The binder covers a surface made mostly of loops, with a small contribution from strands, on a UvrC family transcriptional regulator from *Enterococcus faecalis*. Aromatic and aliphatic side chains lie there among acidic and basic ones. All structures and effects on binding described here come from computation, not from experiment.

Target sequence: MVARKKYDHFGIEIGRWNRDNVVNKIECDCGQLANKVRGKHEFFECADCGRCYHKERGEYVIKKTI

Starting binder, 87 residues: SGPELKEVAKYLSSKDIDKIIKITYNRVKAKGPKNLSKKDKKKFEGFIALHIEHALEKKGLISKVSEKTINKAGAILLPIIIAMLLN

In silico complex, binder last:
Amino acid sequence: MVARKKYDHFGIEIGRWNRDNVVNKIECDCGQLANKVRGKHEFFECADCGRCYHKERGEYVIKKTI
Amino acid sequence: SGPELKEVAKYLSSKDIDKIIKITYNRVKAKGPKNLSKKDKKKFEGFIALHIEHALEKKGLISKVSEKTINKAGAILLPIIIAMLLN
Repeated sequence: MVARKKYDHFGIEIGRWNRDNVVNKIECDCGQLANKVRGKHEFFECADCGRCYHKERGEYVIKKTI
Repeated sequence: SGPELKEVAKYLSSKDIDKIIKITYNRVKAKGPKNLSKKDKKKFEGFIALHIEHALEKKGLISKVSEKTINKAGAILLPIIIAMLLN
């Protein structure tokens, strides 16, 4: 399984060389970017499709249930 | 001084803050500290704020400090970091 791409505040992809950079955006299943929601723990929302993601076992997974 | 930075420092260790300073220092150095536009500075302030928030998140303390306080702490740290690079 290919891990979901992650980006910092400047749009630079986070890999093993810059793992200390904070994740600000993640790749959404719709092909756009989901943005970090300030004030929530490891929570991301795509403004384009409405998908929400949270971190589970080191991976960002869809949390949309209701 | 900045009371917002002192508030953040109540919850983050000196090691946490040093790490945020170091990663920001390196990024500002690469951009060129003498050539930062107003827009560049605002972007770096946001970068610092997100790193502060992330450090609070890891400690489970994100609810203890408001987003406005975190943003202002970032705005306080950036000129300090620029001064470190210019000196």

Helix 3 of the binder runs across the site, from the target's His9 and Phe10, past Asn21 and Val22, to the stretch from Lys36 to Glu42. Helix 2 reaches the target's Asp8, Phe10, Asp20 and Asn21, and helix 4 meets its Arg38. Every substitution is in the binder, and each mutant is compared with the baseline, the best design up to that point.

## Mutant 1

His54→Leu is strongly disfavored by the calculation. In the baseline, His54 of helix 3 rests against the target's Val22. Leucine would seem a natural partner for valine, yet the mutant yields no reliable model of the complex. The flat shape or polarity of the imidazole may matter, though the contact alone does not explain the result.

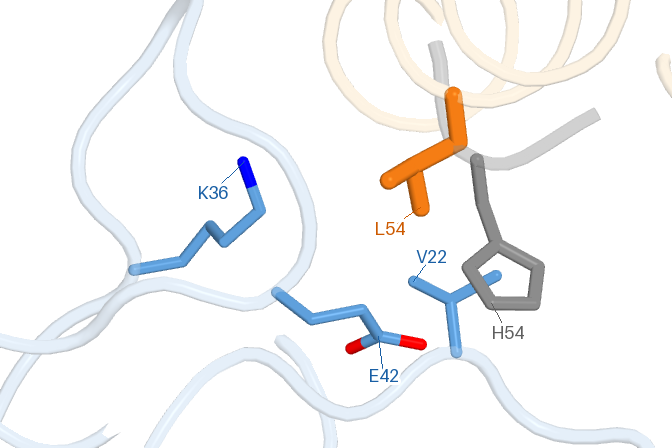
His54→Leu with the target's Val22, Lys36 and Glu42, showing the old side chain in gray, the new one in orange and target residues in blue. Dashes in these pictures mark polar contacts in a single prediction; some don't hold up in repeat predictions, and the text doesn't count them.

## Mutant 2

Ala30→Leu + Asn71→Asp leaves predicted binding essentially unchanged. Position 30, in helix 2, makes no lasting target contact with either side chain. In helix 4, Asp71 forms a salt bridge with the target's Arg38, where Asn71 makes a hydrogen bond. Meanwhile, the binder's Leu50 loses touch with Arg38 and its Ile62 with Gly39, while its Glu57 is no longer near the target's like-charged Glu42. These changes may offset one another, and neither substitution is kept.

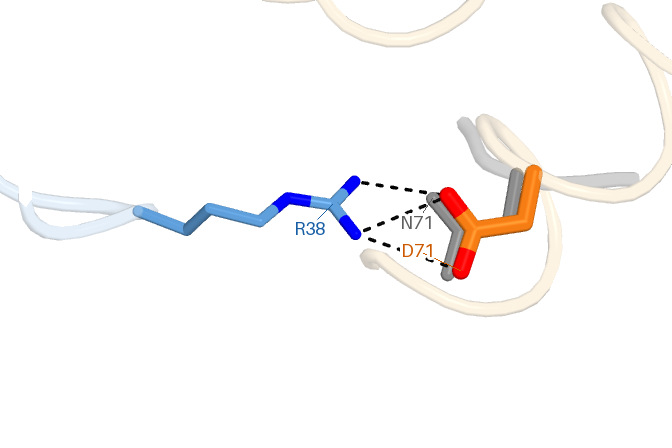
Asn71→Asp beside the target's Arg38.

## Mutant 3

Ala9→Lys scores level with the baseline. Neither residue engages the target consistently from this position in helix 1, so the added charge has no evident partner.

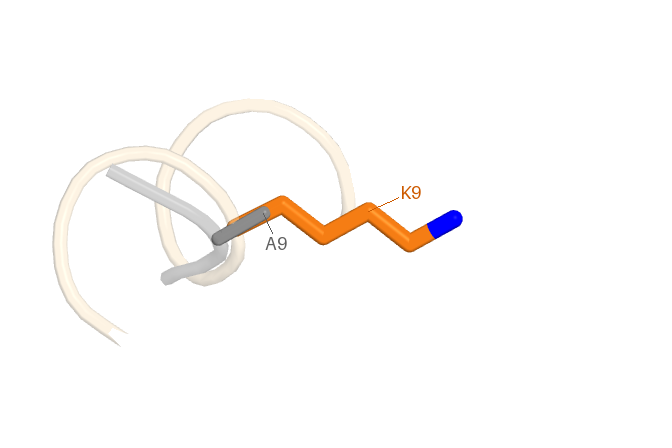
Ala9→Lys, with no target residue near enough to show.

## Mutant 4

With Glu67→Leu + Asn71→Asp, predicted binding is improved. Glu67 of helix 4 lies against the target's Arg38 and forms a salt bridge with it. Leu67 gives up that charge pairing but touches both Arg38 and Gly39, while Asp71 turns its position's hydrogen bond to Arg38 into a salt bridge. The binder's Glu53 also gains a salt bridge to the target's Lys36.

Arginine offers both a charged tip and a hydrocarbon stem, so a carboxylate and a leucine plausibly suit it well together. Neither substitution is tested alone, and the credit belongs to the pair. Both enter the baseline.

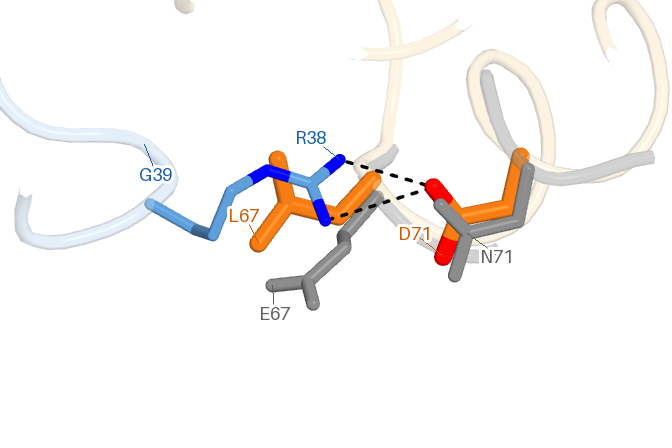
Glu67→Leu + Asn71→Asp with the target's Arg38 and Gly39.

## Mutant 5

The calculation is largely indifferent to Arg27→Phe + Leu67→Thr. Arg27 of helix 2 pairs with the target's Asp8 and leans on Phe10, whereas Phe27 meets Asn21 instead. The smaller Thr67 reaches Arg38 but not Gly39. The binder's Lys19 and Ile23 let go of the target's Asp20, while its Phe47 picks up Asn21 and its Ile62 picks up Lys40. The Asp8 salt bridge appears dispensable in this combination, but the baseline stays.

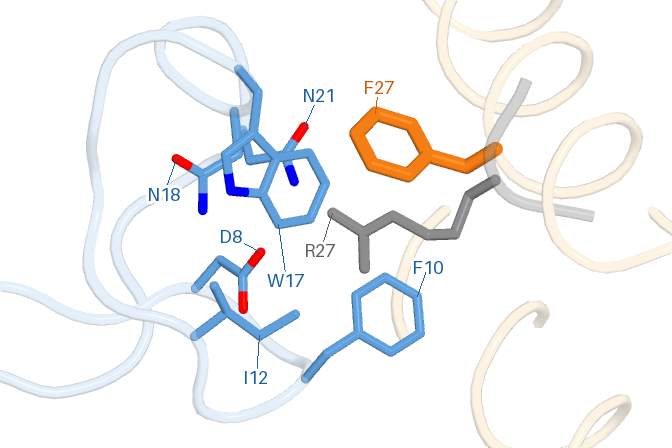
Arg27→Phe among target residues including Asp8, Phe10 and Asn21.

## Mutant 6

Lys43→Tyr + Glu53→His scores far below the baseline. Both positions are in helix 3. Lys43 lies against the target's His9 and Phe10 and makes backbone-mediated hydrogen bonds with His9. Glu53 forms salt bridges with the target's Lys36 and Arg38 and a hydrogen bond to the Gly39 backbone. The mutant cannot be placed on the target with confidence. Losing the carboxylate is a plausible cause, but the bulky tyrosine could also be responsible.

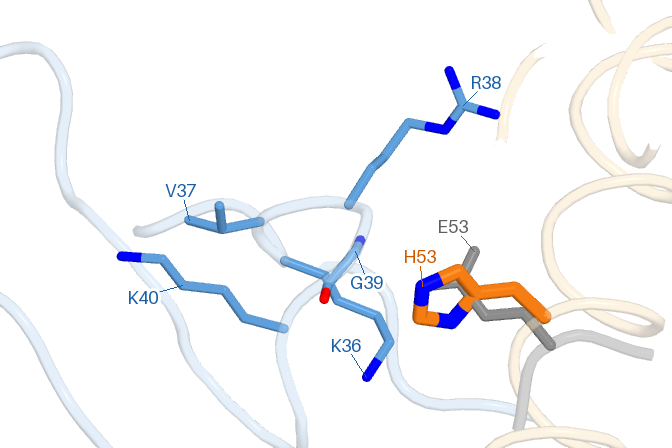
Glu53→His beside the target's stretch from Lys36 to Lys40.

## Mutant 7

Predicted binding is sharply reduced by Phe47→Gln + Glu53→Gln. Phe47 of helix 3 normally nestles against the target's His9 and Phe10, and glutamine replaces its ring with a polar amide. Gln53 keeps roughly the shape of glutamate but lacks the charge that complements Lys36 and Arg38. No dependable binding mode emerges, and either loss, or both, could account for that.

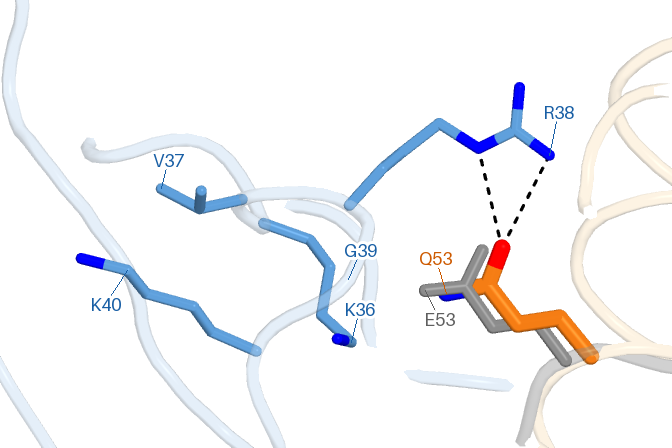
Glu53→Gln with the target's Lys36, Arg38, Gly39 and their neighbors.

## Mutant 8

Leu50→Ala underperforms in silico. From the middle of helix 3, Leu50 contacts the target's His9, Asn24 and Arg38, while alanine only grazes Val22. The binder also loses a backbone hydrogen bond from Lys43 to His9, along with the salt bridge from Lys19 to the target's Asp20. Leucine's bulk probably fills a space that a methyl group leaves open.

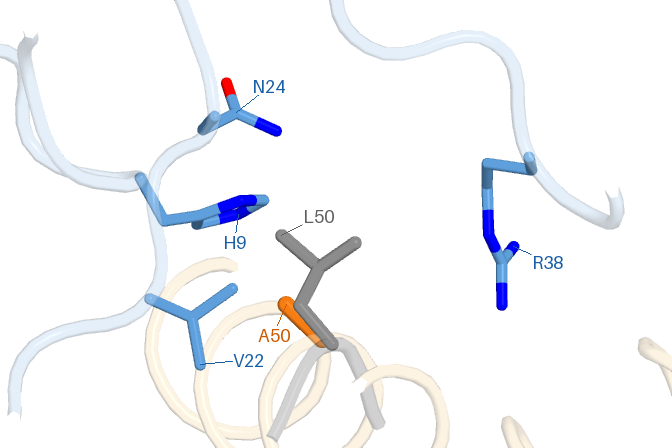
Leu50→Ala with the target's His9, Val22, Asn24 and Arg38.

## Mutant 9

Glu57→Asp outperforms the baseline in silico. Glu57 of helix 3 forms a salt bridge with the target's Lys36 and touches His41, but also sits close to the negatively charged Glu42. The shorter Asp57 stays against His41 and adds a hydrogen bond to it, with neither the Lys36 bridge nor the close approach to Glu42. Elsewhere, the binder's Ile62 gains contact with Lys40, and its Lys19 parts from Asp20.

The new hydrogen bond and reduced repulsion seem to outweigh the lost salt bridges, perhaps because Glu53 still pairs with Lys36. Asp57 is carried forward.

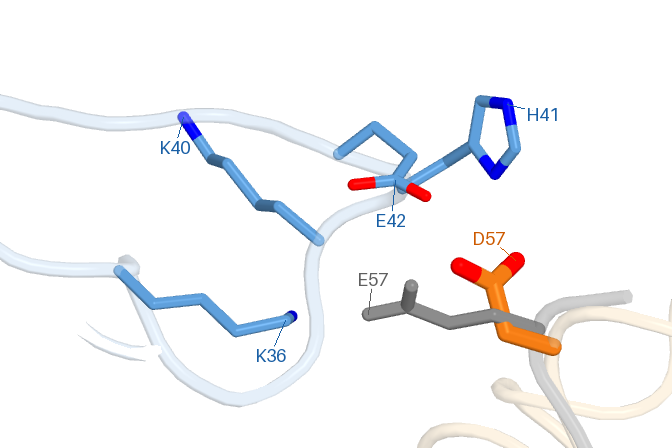
Glu57→Asp with the target's Lys36, Lys40, His41 and Glu42.

## Mutant 10

Leu67→Ile makes no appreciable difference to predicted binding. Isoleucine covers the target's Arg38 and Gly39 just as leucine does, suggesting that the branching pattern matters little here. The binder's Asp57 gains a hydrogen bond to the backbone of Glu42, without evident benefit. Leu67 is retained.

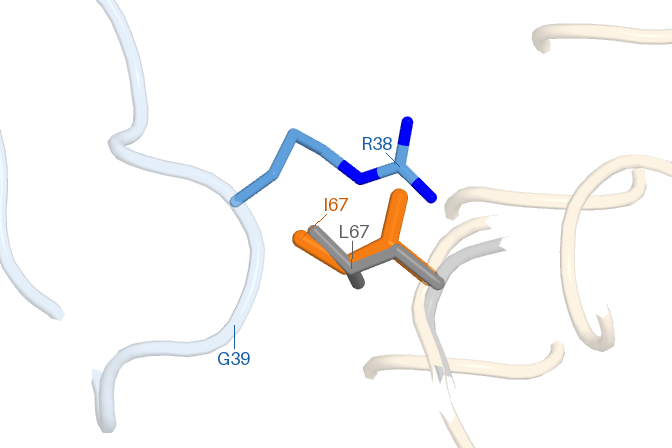
Leu67→Ile against the target's Arg38 and Gly39.

## Mutant 11

Lys31→Val + Gly74→Ala performs about as well as the baseline in silico. Position 31 in helix 2 and position 74 in helix 4 lack persistent target contacts both before and after the change. Alanine generally stabilizes a helix relative to glycine, but the pair brings no predicted gain and is not adopted.

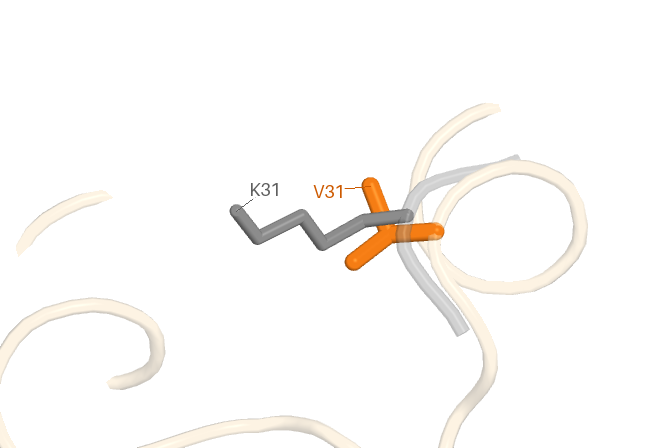
Lys31→Val, with no target residue within drawing range.

## Mutant 12

For Thr69→Ile, predicted binding is unchanged. Although it shares helix 4 with Leu67 and Asp71, position 69 does not settle against the target as either residue, so the extra hydrophobic surface apparently goes unused.

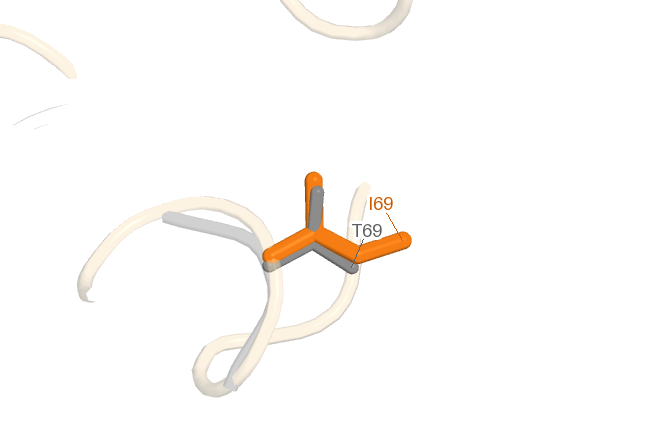
Thr69→Ile, with no target residue close enough to appear.

## Mutant 13

Ile70→Asp is disfavored by the calculation. Both side chains only brush the target's Arg38 from helix 4, and the aspartate forms no salt bridge with it. The binder's Leu67 loses Gly39, which its Val65 now touches. Farther away, its Ile23 loses Asn21, and its Lys43 comes near the target's like-charged Lys25. These scattered changes suggest that Ile70 helps hold the binder's helices in place, a role poorly suited to a charged residue.

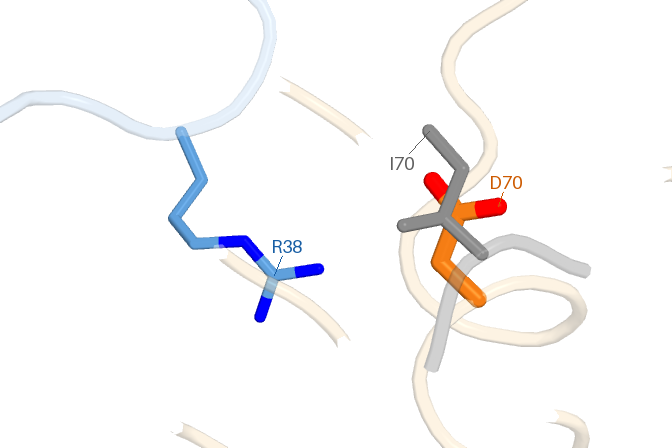
Ile70→Asp near the target's Arg38.

## Mutant 14

Lys58→Ser + Thr69→Ile scores on a par with the baseline. Position 58 in helix 3 has no regular target partner as lysine or serine, and position 69 again has none. Neither substitution is taken up.

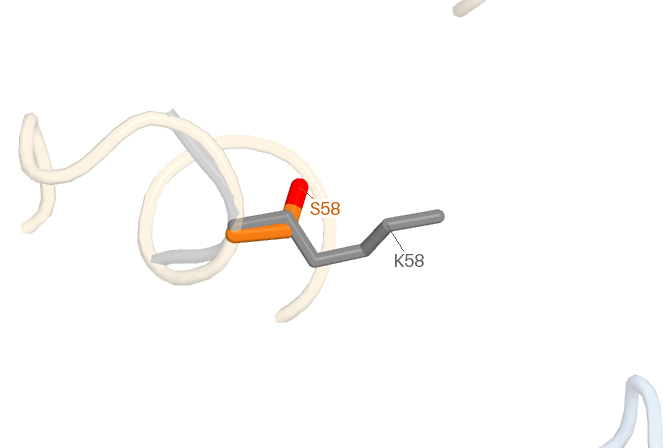
Lys58→Ser, with no target residue near enough to draw.

## Mutant 15

Leu50→Asp + Glu53→Arg greatly underperforms in silico. In the baseline, Leu50 sits against the target's His9 and Asn24, and Glu53 engages Lys36, Arg38 and Gly39. The mutant's position on the target is too uncertain for new contacts to be read. Aspartate presumably puts a charge where nonpolar bulk is preferred, and arginine would face basic residues that repel it, but the two effects cannot be separated.

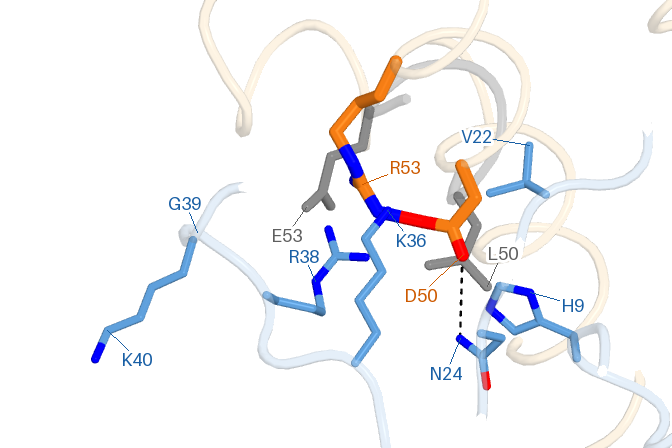
Leu50→Asp + Glu53→Arg with target residues including His9, Asn24, Lys36 and Arg38.

## Mutant 16

Ala9→Lys, now on the baseline containing Asp57, Leu67 and Asp71, leaves predicted binding about the same. As in mutant 3, this helix 1 position forms no sustained contact with the target, and alanine stays.

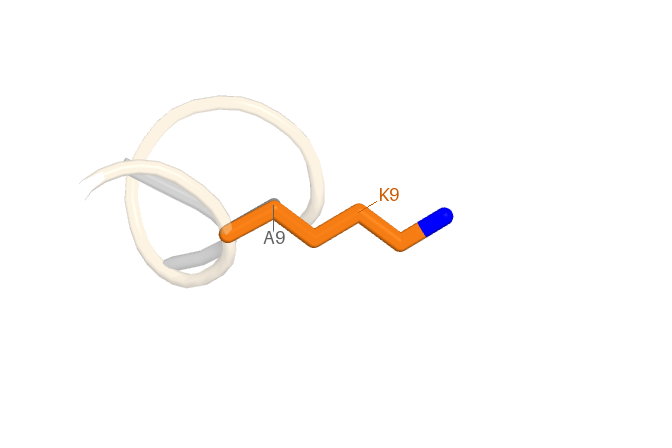
Ala9→Lys, shown without target residues because none is close enough.

## The resulting design

The best design overall is mutant 9, which differs from the start by Glu57→Asp + Glu67→Leu + Asn71→Asp. It scores far above the starting binder, and its interface is predicted with confidence.

Final sequence: SGPELKEVAKYLSSKDIDKIIKITYNRVKAKGPKNLSKKDKKKFEGFIALHIEHALDKKGLISKVSLKTIDKAGAILLPIIIAMLLN

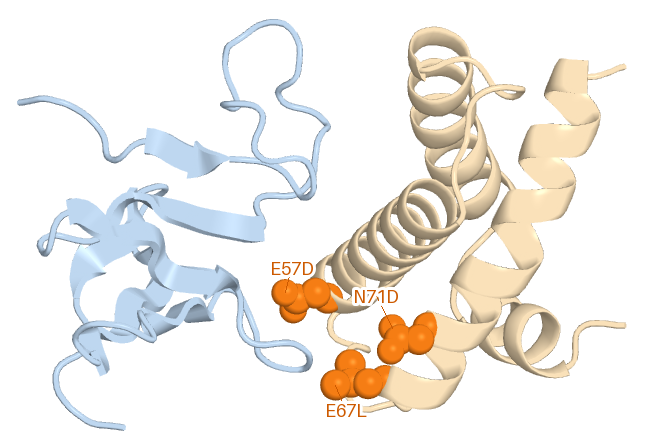
The whole final complex, with the target in pale blue, the binder in pale orange and side chains that differ from the start as orange spheres.

The predictions favor an interface carried by helix 3. Its Lys43, Phe44 and Phe47 gather around the target's His9 and Phe10, and its His51 and His54 cover Val22. Position 50 prefers a sizable nonpolar side chain to alanine, and position 54 prefers histidine to leucine. Ile23 and Arg27 of helix 2 add contacts, although Arg27 appears replaceable.

Around the target's Lys36, Arg38 and His41, the calculations favor well-placed carboxylates on the binder: Glu53 bridging the lysine and arginine, a short Asp57 bonding to His41 without crowding Glu42, and Asp71 at Arg38. Asp71 is favored in combination with leucine or isoleucine at position 67, which covers Arg38 and Gly39.

The predictions argue against adding acid indiscriminately, as aspartate at position 70 shows. Replacing Glu53 also looks risky: every mutant lacking it falls far below the baseline, though each also alters Lys43, Phe47 or Leu50. The substitutions tried away from the interface, at binder positions 9, 30, 31, 58, 69 and 74, offer no predicted advantage.